The target is a DUF992 domain-containing protein from Alphaproteobacteria.

Target sequence: MKTPVSTLGPSAALLAGLVLAGCANKADTVPCPPITAPVDTISAYQTTDEAGALIDMRFNGVSALCKVVGSGDIRMDVAIGMKLKRLDGGAVDDVVGITVGTAIVDAEDNVVANDRIIYRAGMSKEESLKYPVIDYRVTVNPDHRLVISLLPAP

Starting minibinder: MSEKLLELIKEKLKELGVDESDLENATLYSARFEIQKDSNGKEVYTLTLSFKFEDGSISYMLFFFKD

In silico complex, binder last:
């Protein structure tokens, strides 16, 4: 009676587990509910923490991947792309706050949920232009839509 | 899809950090283009795209163009 447990057994178990996990995740993605931004909220100005340098910030683009969850609702994994431009010459290593408001809106235009994302972006003294990405996850009804806005600093 | 529009999309993907090779085998699932004016009368163009990939996943992308 021999026991080849140390060499062959662990490798076979690991391969089987990896295959099962990978296949399940790919099958669940669906088209996302709409994402919109009111046109007057796609840009804002902010000042940096240390030098008070003026930053022109804008939504640059949004990407999302969506999947159905147990209730029939849609989980949205959203990447909100920003474009930050330093407008003055007071360039030191600094930080600027980005505040993104989110709202879930139903088919009748009622706001049924909202949220506020505060993201702090570092800008080195050498950077006049930066493209940070803000990750956001939300679960919504399939008939709803996501609205995003740049908000002024609190 | 026009060559000029494709070039604009590629520039936006680069700014988002999206690898262009990820779209090599993607199929355009839907596209929507809108023109709106802000309160200052400036035109804002939005382009909404959905791509279906060979593994069956679907990605949603929204781009803003403002001079």
């Amino acid at each position: 009676m021999k026991t080849p447990v140390s060499t062959l057994g662990p490798s076979a178990a690991l391969l089987a587990g990896l295959v099962l996990a990978g296949c399940a995740n790919k099958a669940d993605t669906v088209p996302c509910p709409p994402i919109t931004a009111p046109v007057d909220t796609i840009s804002a100005y902010q000042t940096t923490d240390e030098a008070g340098a003026l930053i022109d910030m804008r939504f640059n683009g949004v990407s999302a991947l969506c999947k159905v969850v147990g209730s029939g609702d849609i989980r949205m994994d959203v990447a909100i792309g920003m474009k930050l431009k330093r407008l003055d010459g007071g360039a030191v290593d600094d930080v600027v706050g980005i505040t993104v408001g989110t709202a879930i809106v139903d088919a009748e235009d009622n706001v049924v949920a909202n949220d506020r994302i505060i993201y702090r972006a570092g800008m080195s003294k050498e950077e006049s232009l930066k493209y940070p990405v803000i990750d956001y996850r939300v679960t919504v009804n399939p008939d709803h839509r996501l609205v995003i806005s740049l908000l002024p600093a609190p | 899809m026009s060559e000029k529009l494709l070039e604009l999309i590629k520039e936006k993907l680069k700014e988002l950090g999206v690898d262009e090779s990820d779209l090599e085998n993607a199929t355009l699932y839907s596209a929507r283009f809108e023109i709106q004016k802000d309160s200052n009368g400036k035109e804002v163009y939005t382009l909404t795209l959905s791509f279906k990939f060979e593994d069956g996943s679907i990605s949603y992308m929204l781009f803003f163009f403002k001079d």

All structures and binding effects described here come from computation rather than measurement.

## Candidate 1: position 63

The first candidate has serine in place of Phe63, on the binder's third strand. The starting design has no reliable docked pose, so the phenylalanine has no contacts we can assign. The substitution is predicted to impair binding. This candidate also fails to dock convincingly, leaving the cause unclear.

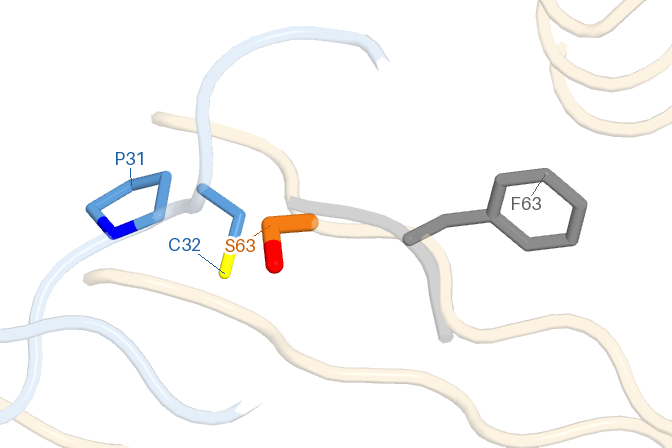
Serine (orange) in place of Phe63 (gray, overlaid on the new pose), with target residues Pro31 and Cys32 in blue. The close-ups each come from a single predicted structure, whose polar contacts are dashed; the text follows the consensus of the predictions, so the two can differ.

## Candidate 2: position 37

Arginine goes in place of Lys37, a first-strand residue with no known partner. Predicted binding is about the same, and the starting sequence remains the working design. The arginine only grazes target Val39, and exchanging one long cation for another seems to add little.

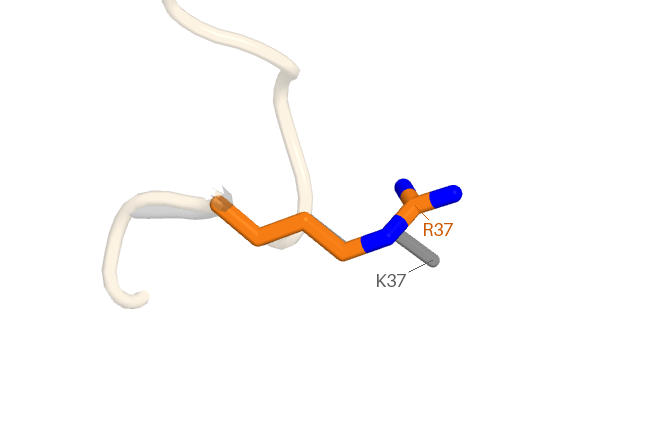
Arginine in place of the overlaid Lys37, with no target residue near enough to draw.

## Candidate 3: position 60

Back on the third strand, we have tryptophan in place of Tyr60, whose contacts are likewise undefined. This candidate scores below the working design. Its pose is too uncertain to say why the larger ring is disfavored.

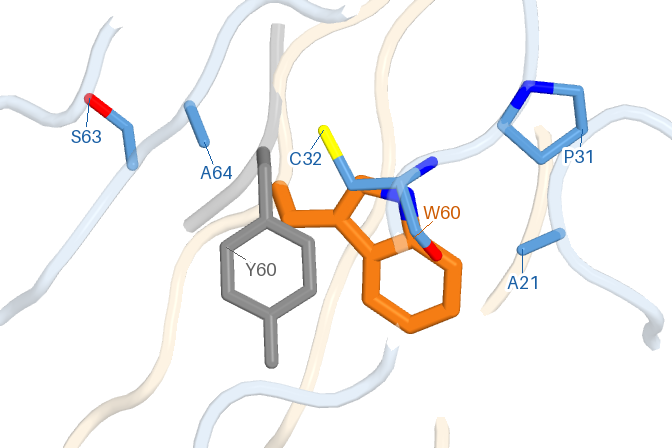
Tryptophan in place of the overlaid Tyr60, near target Pro31, Cys32, Ser63 and Ala64.

## Candidate 4: position 64

Next comes leucine in place of Phe64, on the same strand and also without assigned contacts. Predicted binding is weaker. No dependable pose emerges, though the result hints that hydrophobicity alone is not enough here.

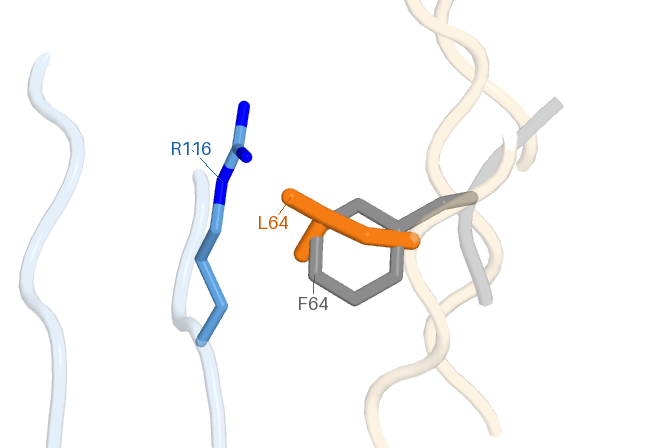
Leucine in place of the overlaid Phe64, with target Arg116.

## Candidate 5: position 61

This candidate has phenylalanine in place of Met61, another third-strand residue with no established partner. It is predicted to bind far better and becomes the working design.

There is now a credible pose, with Phe61 against target Ser63. The third strand pairs with the target's own strand through backbone hydrogen bonds, from binder Tyr60 to target Ala64 and binder Phe64 to target Asn60. Phenylalanine is stiffer than methionine and well suited to strands, so it may steady this pairing more than its modest contact suggests.

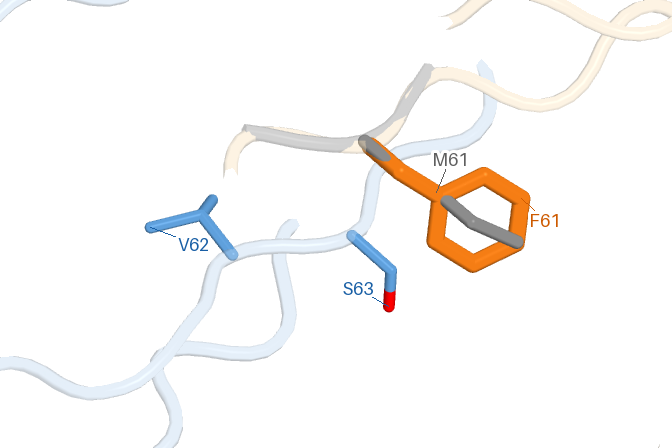
Phenylalanine in place of Met61, beside target Val62 and Ser63.

## Candidate 6: position 12

In the binder's helix, histidine goes in place of Lys12, which hydrogen-bonds to target Asn60. The substitution is predicted to diminish binding.

The histidine packs against Asn60 and bonds to both its side chain and backbone, but the pose shifts. Hydrogen bonds vanish between binder Glu15 and target Tyr131, binder Gly56 and target Thr29, and binder Phe64 and target Asn60. Those losses probably outweigh the local gain.

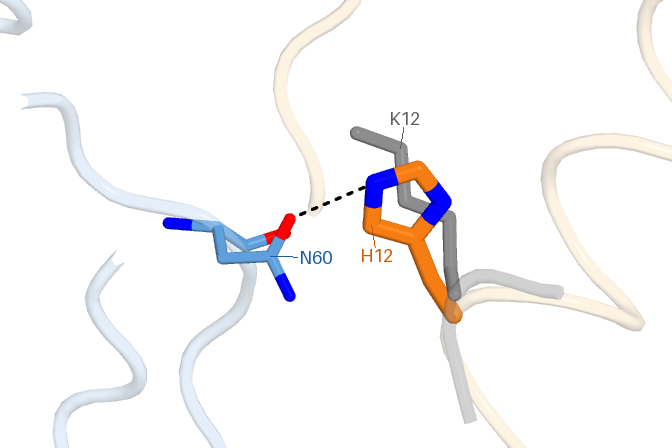
Histidine in place of Lys12, with target Asn60.

## Candidate 7: position 29

Here leucine stands in place of Tyr29, a first-strand residue resting on target Pro31. The candidate scores level with the working design and is not kept. Leucine makes no lasting contact, and as the pose shifts, binder Phe63 reaches target Gly61 while Glu15 and Asp38 lose contacts. The ring on Pro31 appears dispensable.

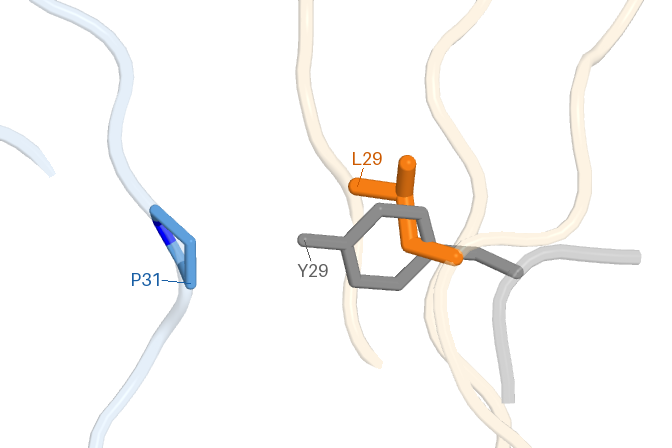
Leucine in place of Tyr29, with target Pro31.

## Candidate 8: position 64

Now alanine goes in place of Phe64, which in the working design nestles among target Ala37, Ile42, Phe59, Asn60 and Gly61. Predicted binding is much weaker, and the docking becomes unreliable. Alanine could still make the backbone bond to Asn60, so the likely loss is the ring filling this largely nonpolar patch.

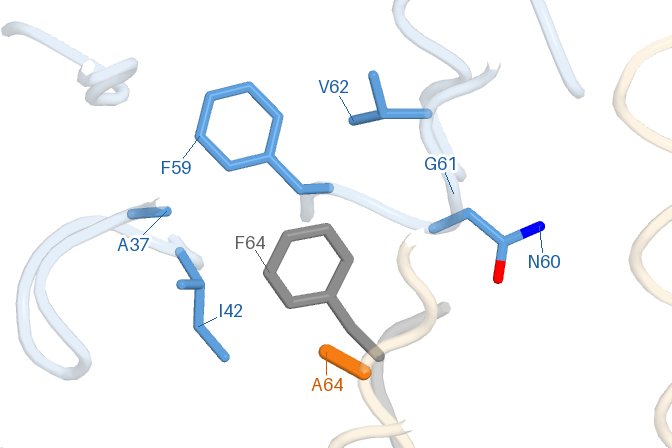
Alanine in place of Phe64, overlaid on the earlier pose among target Ala37, Ile42 and Phe59 to Val62.

## Candidate 9: positions 15 and 64

Two substitutions come together: arginine in place of Glu15 and glutamate in place of Phe64. Glu15, on the helix, hydrogen-bonds to target Asn60 and Tyr131 and leans on the latter, while Phe64 fills the patch just described. The pair scores far below the working design, with no trustworthy pose. Burying a carboxylate in that patch should be costly, but the charge reversal at 15 may also contribute.

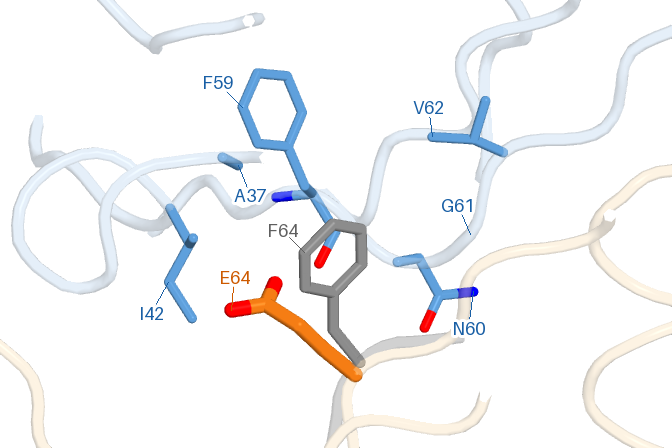
Glutamate in place of Phe64, overlaid on the earlier pose near target Ala37, Ile42 and Phe59.

## Candidate 10: positions 15 and 64

The same sites, with the same original contacts, receive glutamine in place of Glu15 and valine in place of Phe64. This combination is predicted to bind much worse, and again no pose holds. Valine is probably too small for the patch, consistent with the alanine result, although glutamine's share cannot be separated out.

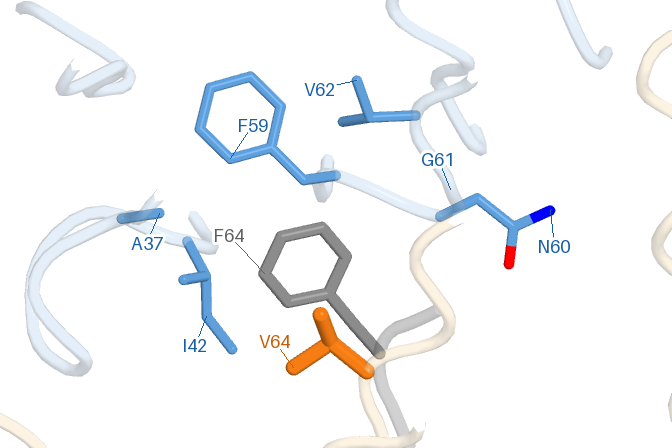
Valine in place of Phe64, overlaid on the earlier pose near target Ala37, Ile42 and Phe59.

## Candidate 11: position 15

Isoleucine in place of Glu15 changes only the partner of target Asn60 and Tyr131. It is predicted to impair binding.

Isoleucine merely brushes Asn60 and leaves Tyr131. Binder Lys12 and Phe63 gain contacts, but Asp38 loses its packing and the backbone bonds from Gly56 and Phe64 disappear. A branched aliphatic side chain seems a poor match for this polar and aromatic spot.

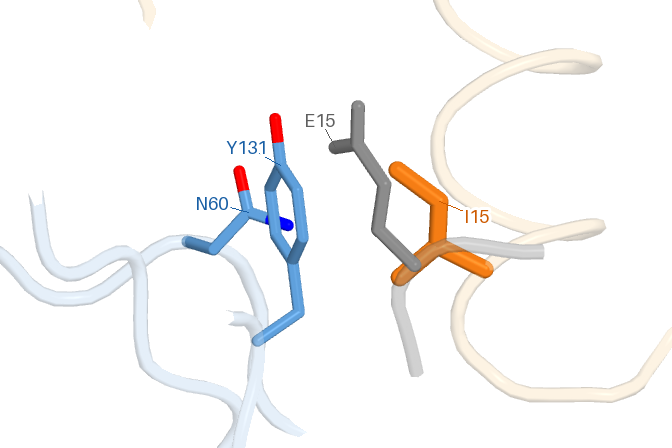
Isoleucine in place of Glu15, with target Asn60 and Tyr131.

## Candidate 12: positions 15 and 66

This candidate combines histidine in place of Glu15, the neighbor of target Asn60 and Tyr131, with phenylalanine in place of Lys66, a loop residue that just reaches target Arg58. It scores far above the working design, and both substitutions carry forward.

His15 lies against Tyr131 without glutamate's hydrogen bonds, and Phe66 packs against target Ile42 and Arg58. In the shifted pose, binder Lys12 adds packing on Asn60, while Val44 and Gly56 each lose a contact. Histidine's ring may suit the tyrosine, and phenylalanine replaces a positive charge near arginine with a packing surface. Neither can be credited alone.

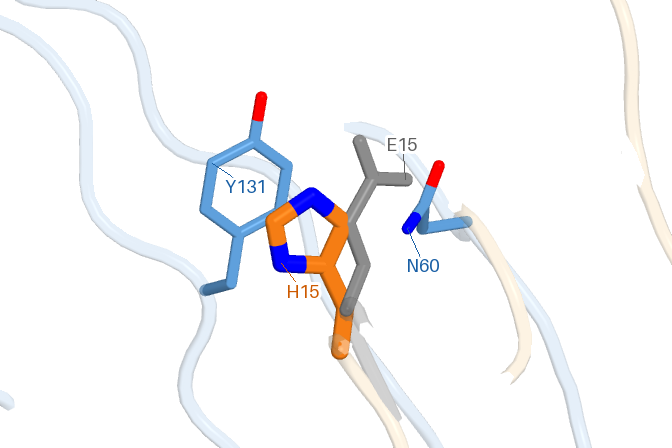
Histidine in place of Glu15, with target Asn60 and Tyr131.

## Candidate 13: position 18

Tyrosine goes in place of Val18, a loop residue with no persistent target contact. Predicted binding hardly changes, so valine stays. The ring only skims target Ser63, and binder Phe63 gains a contact as Ile58 loses one. The position seems too peripheral for bulk to help.

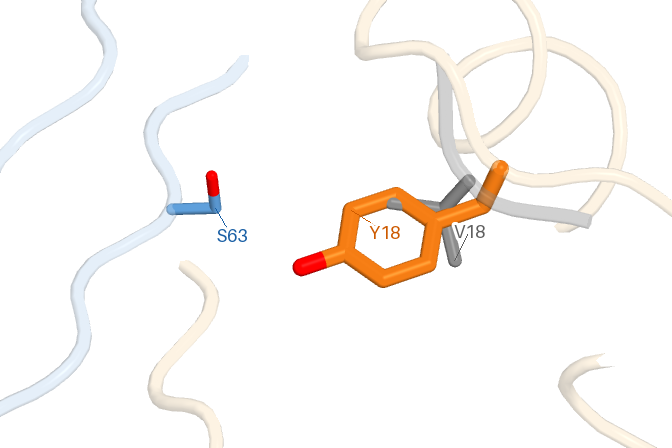
Tyrosine in place of Val18, with target Ser63.

## Candidate 14: position 38

On the first strand, serine goes in place of Asp38, which packs against target Val39 and lies near the like-charged Asp40. The result is a tie, and the working design stands. Serine keeps the Val39 contact and removes the repulsion, which was presumably mild.

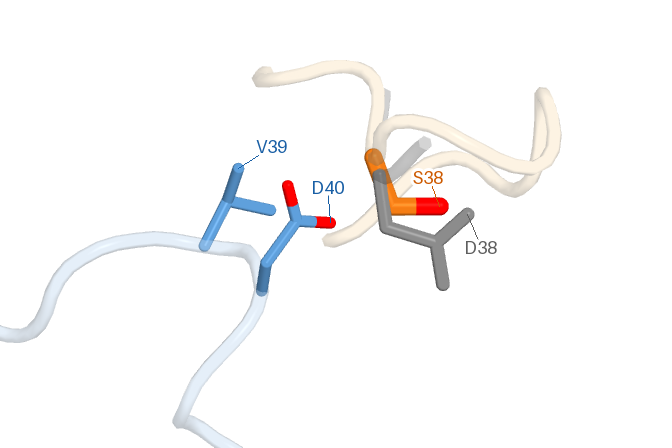
Serine in place of Asp38, with target Val39 and Asp40.

## Candidate 15: positions 15 and 60

Here we have asparagine in place of His15, which rests on target Tyr131, and tryptophan in place of Tyr60. The tyrosine packs against target Cys32, Ile35 and Ala64 and hydrogen-bonds to the Ile35 backbone. Together they are predicted to diminish binding sharply.

Asn15 still touches Tyr131. Trp60 keeps the strand pairing and packs on Cys32, Ile35 and Val62, but the bond to Ile35 is gone. The pose shifts, with binder Tyr29 and Leu62 losing contacts and Val44 regaining one. Tryptophan, also disfavored in candidate 3, may fit poorly, though asparagine could share the responsibility.

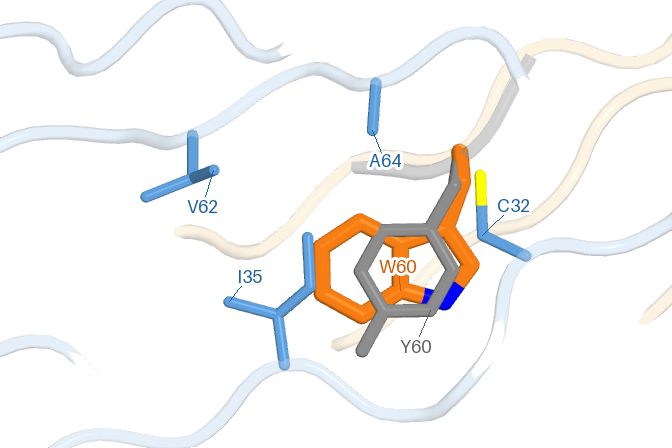
Tryptophan in place of the overlaid Tyr60, with target Cys32, Ile35, Val62 and Ala64.

## Candidate 16: positions 16 and 60

Glycine in place of Leu16, a helix residue touching target Gly61, accompanies arginine in place of Tyr60, the ring against target Cys32, Ile35 and Ala64. Predicted binding is far weaker, and the pose becomes uncertain. Either could be responsible: glycine removes packing and tends to loosen helices, while arginine brings charge to a nonpolar surface.

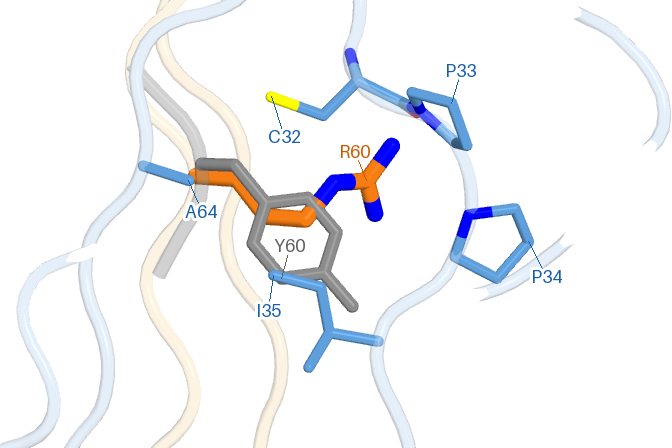
Arginine in place of Tyr60, overlaid on the earlier pose beside target Cys32 to Ile35 and Ala64.

## Candidate 17: position 55

This candidate has glutamate in place of Asp55, a loop residue packed against target Lys26. The substitution is predicted to improve binding and is kept.

Glu55 makes only glancing contact with target Lys67, which does not explain the gain. The pose is different, however, with the third strand slipped by one residue. Binder Phe63 now occupies the patch that held Phe64, and Phe65 takes over from Phe66. The benefit may come from this new register.

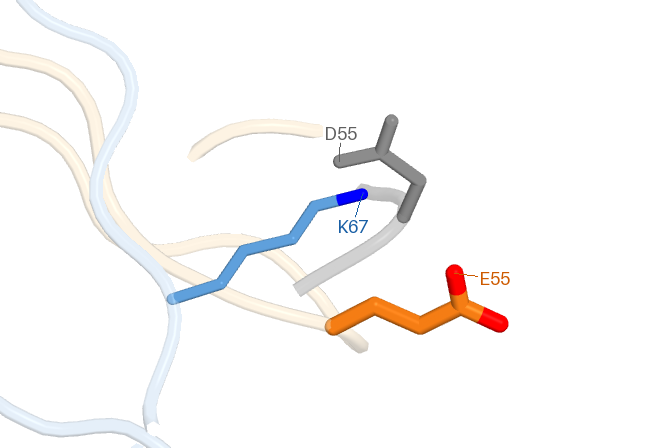
Glutamate in place of the overlaid Asp55, with target Lys67.

## The resulting design

Candidate 17 is the best overall, carrying His15, Glu55, Phe61 and Phe66. It is predicted to bind far better than the start, with a confidently modelled interface.

Final sequence: MSEKLLELIKEKLKHLGVDESDLENATLYSARFEIQKDSNGKEVYTLTLSFKFEEGSISYFLFFFFD

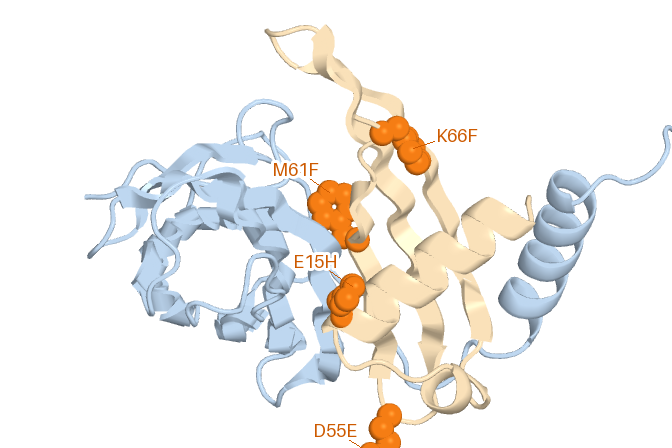
The final complex, with the target pale blue, the binder pale orange and the substituted side chains as orange spheres.

## What the target wants

The predictions favor a binder strand paired along the target's strand. In the final pose, binder Ser57, Ser59, Phe61 and Phe63 make backbone bonds to target Cys66, Ala64, Val62 and Asn60, respectively.

Aromatic side chains supply much of the packing. The clearest preference is for phenylalanine in the patch around target Ala37, Ile42 and Phe59, filled by binder position 64 or 63 depending on register. Phe61 covers target Ile35 to Ala37 and Val62, and Phe65 meets Ile42 and Arg58, with binder Asp67 forming a salt bridge to that arginine. From the helix, the favored arrangement has Lys12 bonded to target Asn60, His15 against Tyr131 and Leu16 over Gly61 and Val62.

The predictions argue against shrinking the third strand's phenylalanines, replacing Tyr60 with tryptophan, putting isoleucine at 15, or gaining local contacts at the expense of strand pairing. Charge in the nonpolar patches also looks unfavorable, though it is only tried alongside other substitutions. The changes tried at binder positions 18, 29, 37 and 38 make little predicted difference.